An alanine, with only a methyl group for a side chain, lies among the acidic and hydroxyl-bearing residues of a loop in the target, a fibrinogen C-terminal domain-containing protein from Euteleostomi. That loop, a hydrophobic patch and several glutamates made up the site for an 86-residue minibinder. All structures were modeled, and every effect on binding is an estimate that no experiment has checked.

Target sequence: MSGASIPASLDPGTGAKNCKELQEKGAVISDWYTIYPEGEKPMKVLCDMHTDGGGWIVIQRRWDGSVDFTRNWSAYKIGFGSRHEFWLGNEKIHKLTTHGKWELRVDLHGFDEVKHFAKYSSFKILGECEKFKLWLGSFIGGTAGDSLSQHHNMKFSTFDEDNDESTATHCAKLFKGGWWFKSCHSAFMNGQYLKGEHKESFVGINWETGRGEFYSYAHVEMKIRPIL

Starting binder sequence: QPKPSRDVSPRIQLLFHAFAKWVDRNRGKAAAVRRASERFLRLALAEIRAGGGSVRGLRDFLRVRIPSESRAAQREIRKLLRRLAQ

Backbone model:
């Protein structure tokens, strides 16, 4: 019996570097997987294998409000949460996005089951010495509209690390979550889980061009996928 | 440097954020912008009477905000500062 060489895509000496490679190797179920990013430690990530062609690494997820997103700099750097609600961690997100090019998709689902999304042509965050600054490409489409581009080139802030562009307001402390605040925001995936309508402007999980300043979404995800 | 936000309550800061975004969204709608400015001032002063800051603190907060805001919002903030002068 002759031995056939193992195709490079099936070589057991190299693990999948991302959810897209896992999908190409036959992973068809959205679930948690271990990936092996080039030059980095293995990471456990949630892969979305079915949305918009699949192959997405989920970097942020809100589902039921069970996880507290009012966390400090260290927690946002390292990551926090549960299987169902989490922030992957700014260090991991930086390590994933510093090599190659990545597109961003945001999914925003209301309590009335109305679904919105937004897509961006590229996404990365810079290292901790640049305060995990957001580097966001062009809005390429989506029913949620573009509420994130205003946050391009903004540093990350938490209640204990004020890096925003407001001279009078500590945005992360006022809005009780970590984010790329300007003065302060038009999109806020890490806001308070307020279960739909709320009375104070922009204090929830908000997307201004989507459902506006007074509606906090039921299920949200931020997810990234490599592009060629 | 500490930001002057400690001199006004979080509620006044939230009201200001909403006001500034409203002004930006409604540029060129003078009546709507005027109504938003009146509402902000009324609610901010009510919060001050309830112990959520001082008129001096509000004036200082507004002055510090001017460089960070759009030109439309800057004009409205300057009008508010003139109305708060005593």
């Amino acid at each position: 019996m002759s031995g056939a060489s193992i195709p490079a895509s099936l070589d057991p000496g190299t693990g999948a570097k991302n959810c897209k490679e896992l999908q190409e190797k036959g992973a068809v179920i959205s679930d948690w997987y271990t990936i092996y990013p080039e030059g980095e430690k293995p990471m456990k990530v949630l892969c979305d294998m079915h949305t918009d062609g699949g192959g997405w690494i989920v970097i942020q997820r809100r589902w039921d409000g069970s996880v507290d997103f009012t966390r400090n700099w260290s927690a946002y750097k390292i990551g926090f949460g549960s299987r169902h609600e989490f922030w992957l961690g700014n260090e991991k997100i930086h390590k994933l996005t510093t090599h190659g090019k990545w597109e961003l998709r945001v999914d925003l689902h209301g309590f009335d089951e109305v679904k919105h999304f937004a897509k961006y042509s590229s996404f990365k965050i810079l290292g901790e010495c640049e305060k995990f600054k957001l580097w966001l490409g062009s809005f390429i489409g989506g029913t949620a509209g573009d509420s994130l581009s205003q946050h391009h080139n903004m540093k990350f802030s938490t209640f204990d690390e004020d890096n925003d562009e407001s001279t009078a307001t500590h945005c992360a402390k006022l809005f009780k979550g970590g984010w790329w605040f300007k003065s302060c925001h038009s999109a806020f995936m890490n806001g308070q889980y307020l279960k739909g309508e709320h009375k104070e402007s922009f204090v929830g999980i908000n997307w201004e061009t989507g459902r506006g300043e007074f509606y906090s979404y039921a299920h949200v995800e931020m997810k990234i996928r490599p592009i060629l | 440097q500490p930001k002057p936000s400690r001199d006004v309550s979080p509620r006044i800061q939230l009201l200001f954020h909403a006001f500034a975004k409203w002004v930006d969204r409604n540029r060129g709608k003078a009546a709507a912008v005027r109504r938003a400015s009146e509402r902000f001032l009324r609610l901010a002063l009510a919060e001050i009477r309830a112990g959520g800051g001082s008129v001096r603190g509000l004036r200082d907060f507004l002055r510090v905000r001017i460089p960070s805001e759009s030109r439309a919002a800057q004009r409205e903030i300057r009008k508010l500062l003139r109305r708060l002068a005593q």

In the starting model, binder helix 1 ran from the target's Leu174 and Phe175 to its Glu208 and Glu213. Helix 3 and the N-terminal loop met the target loop around that alanine, Ala168.

The first candidate, E69N, changed a binder loop glutamate that only grazed the target's Ser183. Predicted affinity was lower, and the model could not place the binder reliably. So slight a contact did not explain the loss.

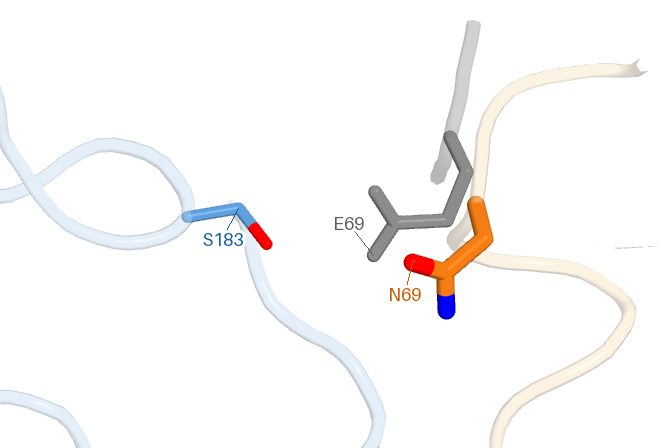
E69N beside target Ser183, with the old side chain in gray, the new one in orange and the target in blue. Dashes in these pictures mark polar contacts in a single prediction; the text follows the consensus of the predictions, so the two can differ.

S68G removed a hydroxyl in helix 3 that hydrogen-bonded to target Thr167. The candidate ranked about level with the start, which was retained. Glycine made no lasting contact, suggesting that this hydrogen bond contributed little here.

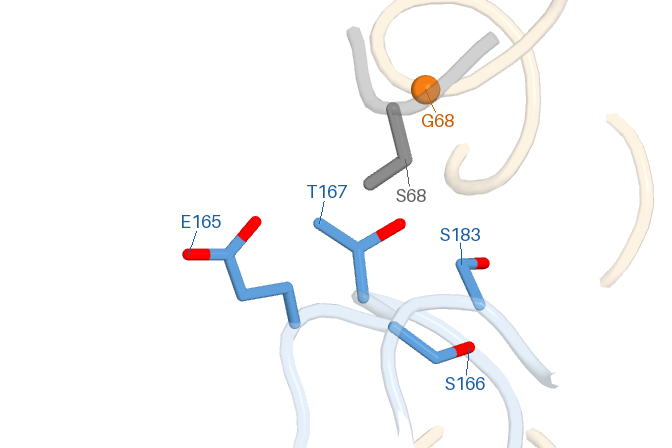
S68G with target Glu165, Ser166, Thr167 and Ser183.

In helix 1, H17R replaced a histidine resting against target Cys184. By the model, this candidate was less likely to bind. No dependable binding mode emerged, perhaps because a long, charged arginine fitted poorly where a compact ring had been.

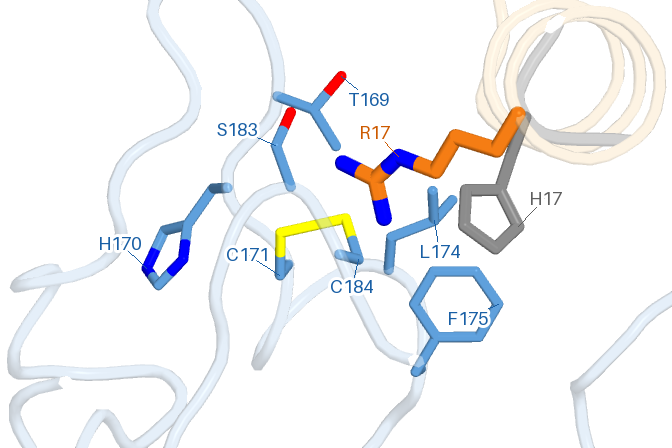
H17R, overlaid on the earlier pose, near target Leu174, Phe175 and Cys184.

F61M/V64Q altered two helix 3 residues that lay against target Ala168; the valine also touched target Thr167 and hydrogen-bonded to it through its own backbone. The result was a predicted loss, with the binder's position left uncertain. Flexible methionine and polar glutamine may have covered the loop less well, though their effects could not be separated.

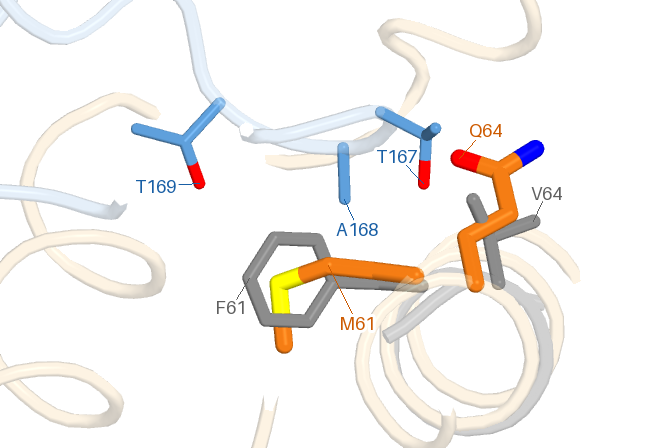
F61M/V64Q with target Thr167, Ala168 and Thr169.

P10I exchanged a helix 1 proline that brushed target Leu174. It ranked lower and gave no well-defined complex. The contacts offered little explanation, although proline's rigid backbone may have helped shape this end of the helix.

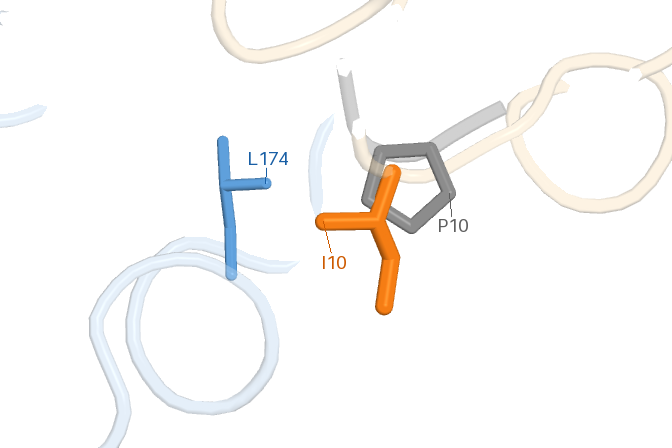
P10I next to target Leu174.

L14R replaced the helix 1 leucine nestled against target Leu174, Phe175 and Val203. Predicted affinity fell. The binder had no settled placement, plausibly because burying a charge among three nonpolar side chains is costly.

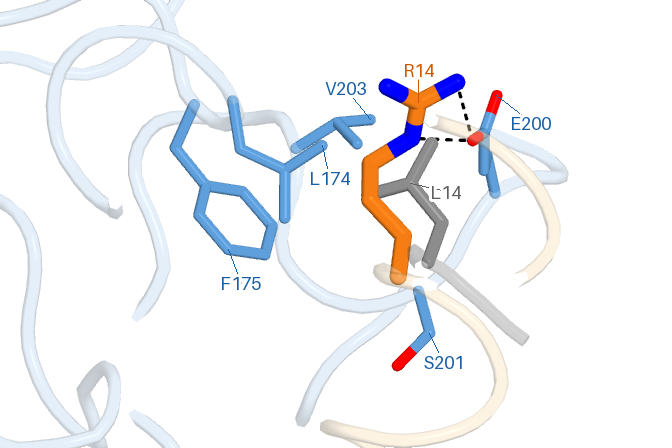
L14R with target Leu174, Phe175, Glu200, Ser201 and Val203.

R25E/R65K changed two binder arginines: Arg25 in helix 1 formed salt bridges with target Glu208 and Glu213, while Arg65 in helix 3 hydrogen-bonded to target Ser166 and Ser183 and touched Ala168. The pair ranked lower, without a trustworthy pose. Repulsion between the new glutamate and the target's acids was a likely cause, but neither edit was tested alone.

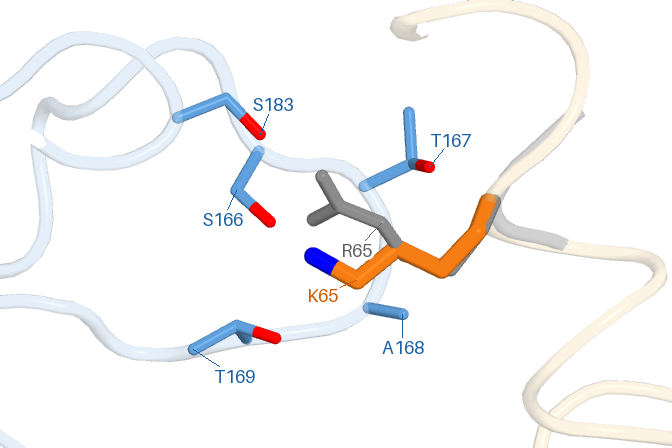
R65K, overlaid on the earlier pose, with target Ser166 through Thr169 and Ser183.

P10Y/R11N replaced the binder proline at the edge of target Leu174 and the adjacent arginine, which paired with target Glu200. A predicted loss followed, and the docking was uncertain. Removal of the salt bridge, of the proline, or of both could have been responsible. The start remained the best design so far.

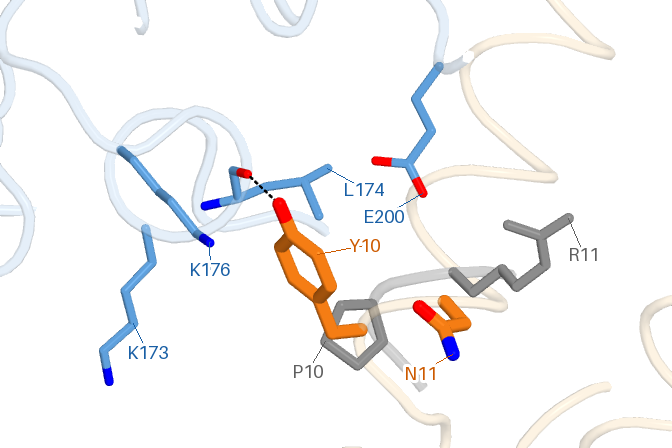
P10Y/R11N with target Lys173, Leu174, Lys176 and Glu200.

In the binder's N-terminal loop, R6F replaced an arginine with no persistent target contact. Predicted affinity was higher, and the edit was carried forward. The phenylalanine settled against target Ala168, probably giving that methyl group a more suitable, nonpolar neighbor.

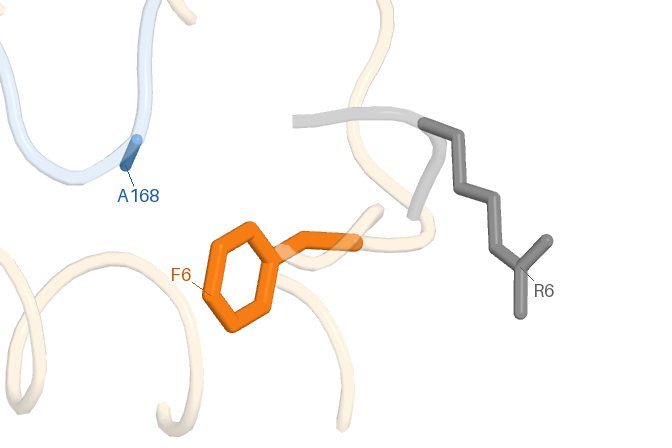
R6F at target Ala168, with the earlier binder overlaid on the new pose.

F6L/F61Y then changed both binder phenylalanines that leaned on target Ala168. This candidate ranked higher and became the best design so far. Binder Leu6 only skimmed the alanine, whereas Tyr61 kept the packing and added a hydrogen bond to target Thr169, as did binder Arg65. A ring with a hydroxyl appeared to suit the neighboring methyl and polar groups, although this comparison could not apportion the predicted gain between the edits.

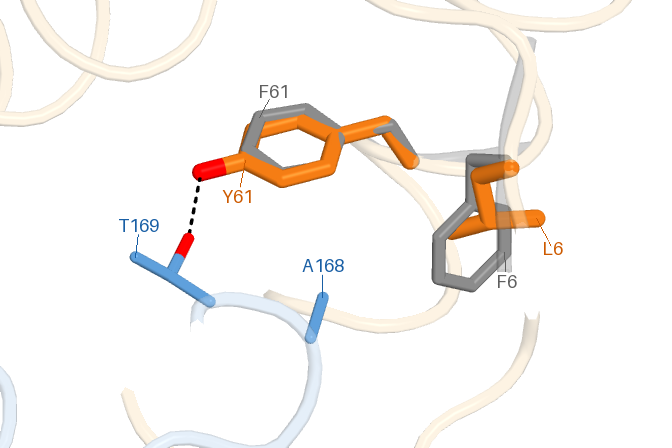
F6L/F61Y with target Ala168 and Thr169.

P4S/R25Y replaced a binder loop proline in marginal contact with target Thr167, along with the arginine bridging target Glu208 and Glu213. The predicted loss was large, and the model found no convincing arrangement. Tyrosine cannot form those salt bridges, and serine may have loosened the loop; either could have contributed.

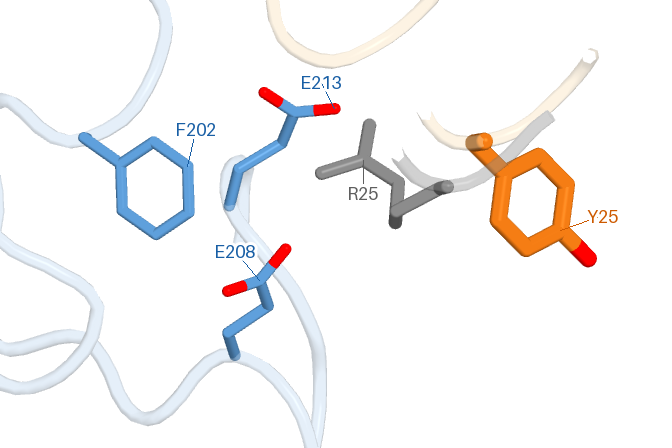
R25Y with target Phe202, Glu208 and Glu213.

L6F returned phenylalanine to the binder position where leucine lightly touched target Ala168, now with Tyr61 present. It ranked far lower than the best design so far. The ring again lay against the alanine, while a hydrogen bond between binder Gln13 and target Thr169 disappeared. Phenylalanine had thus outranked arginine alongside Phe61 but trailed leucine alongside Tyr61. Possibly it crowded the tyrosine at this loop, though the contacts did not establish that.

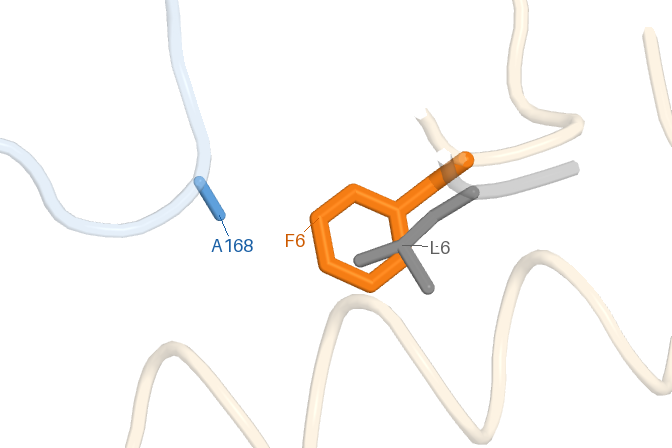
L6F beside target Ala168.

In helix 1, A18Y/R25E enlarged an alanine that just reached target Ser201 and Glu213, and reversed the charge paired with target Glu208 and Glu213. By the model, the candidate was far less likely to bind, and its placement was unreliable. Both steric crowding and charge repulsion were plausible. Every candidate lacking binder Arg25 had ranked lower, but each had also carried a second edit.

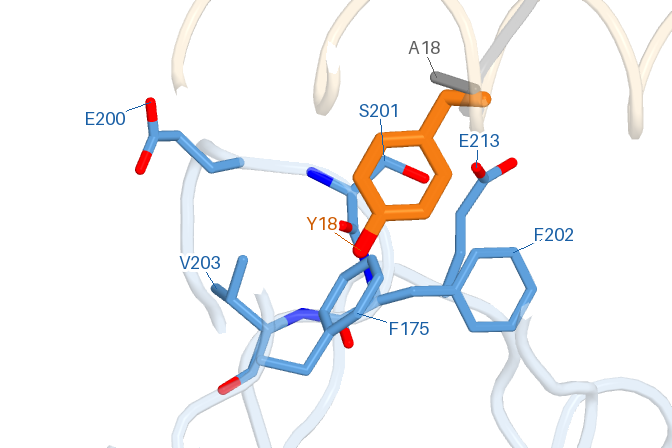
A18Y, overlaid on the earlier pose, near target Ser201, Phe202, Val203 and Glu213.

R65A trimmed the helix 3 arginine that by then hydrogen-bonded to target Ser166, Thr169 and Ser183. It brought a large predicted gain and was kept. The alanine's backbone hydrogen-bonded to target Thr167, and binder Pro67 came to rest against the same threonine. Binder Ser68 gained contact with target Ser166 and a hydrogen bond to the Thr167 backbone. Removing the long side chain probably let helix 3 sit closer to the loop, outweighing the bonds given up. The bond from binder Gln13 to target Thr169 vanished here too, so its loss alone was unlikely to explain the L6F result.

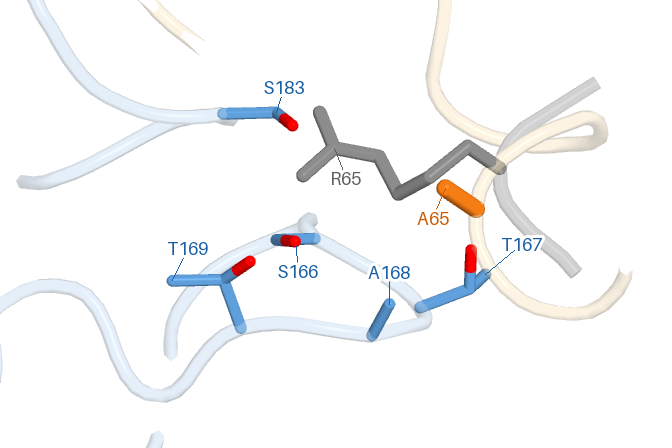
R65A with target Ser166 through Thr169 and Ser183.

W22R replaced a helix 1 tryptophan that had no consistent contact with the target. Predicted affinity rose, and the edit was retained. The arginine formed a salt bridge with target Glu213, and binder His17 gained a hydrogen bond to the backbone of target His185. The added positive charge likely complemented this acidic end of the site.

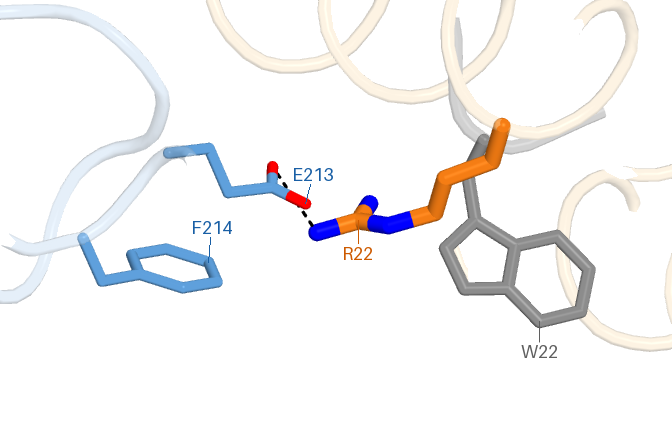
W22R with target Glu213 and Phe214.

This candidate was the best overall. It differed from the start by R6L/W22R/F61Y/R65A, ranked far higher, and had a confidently modeled interface.

Final binder sequence: QPKPSLDVSPRIQLLFHAFAKRVDRNRGKAAAVRRASERFLRLALAEIRAGGGSVRGLRDYLRVAIPSESRAAQREIRKLLRRLAQ

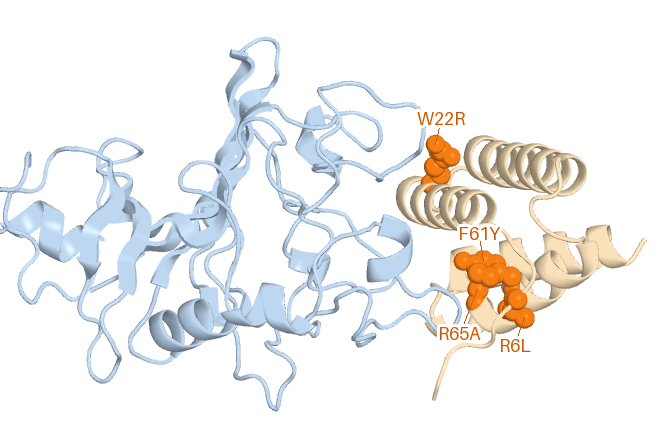
The whole final complex, with the target in pale blue, the binder in pale orange and the side chains that differ from the start as orange spheres.

Taken together, the predictions favored a helix 1 with nonpolar Leu14 against the target's Leu174, Phe175 and Val203, and compact His17 hydrogen-bonded to the target backbone at Cys184 and His185. They also favored positive charge opposite the target's acids. In the final model, binder Arg11 met Glu200, and binder Lys21, Arg22 and Arg25 met the Glu208 and Glu213 pair, while Lys3 in the binder's loop engaged Asp162 and Asp164. Of these charges, only Arg22 was tested in isolation, and the lysines were never varied.

At the target loop from Ser166 to Thr169, the preferred binder combined Tyr61, able both to pack and to hydrogen-bond, with leucine at position 6, Val64, and a small Ala65 that allowed backbone contact. The predictions argued against arginine at binder positions 14, 17 and 65, against replacing Pro10, and against pairing Phe6 with Tyr61. Less certainly, since the evidence came from paired edits, they also disfavored bulk at position 18 and loss of the positive charge at position 25.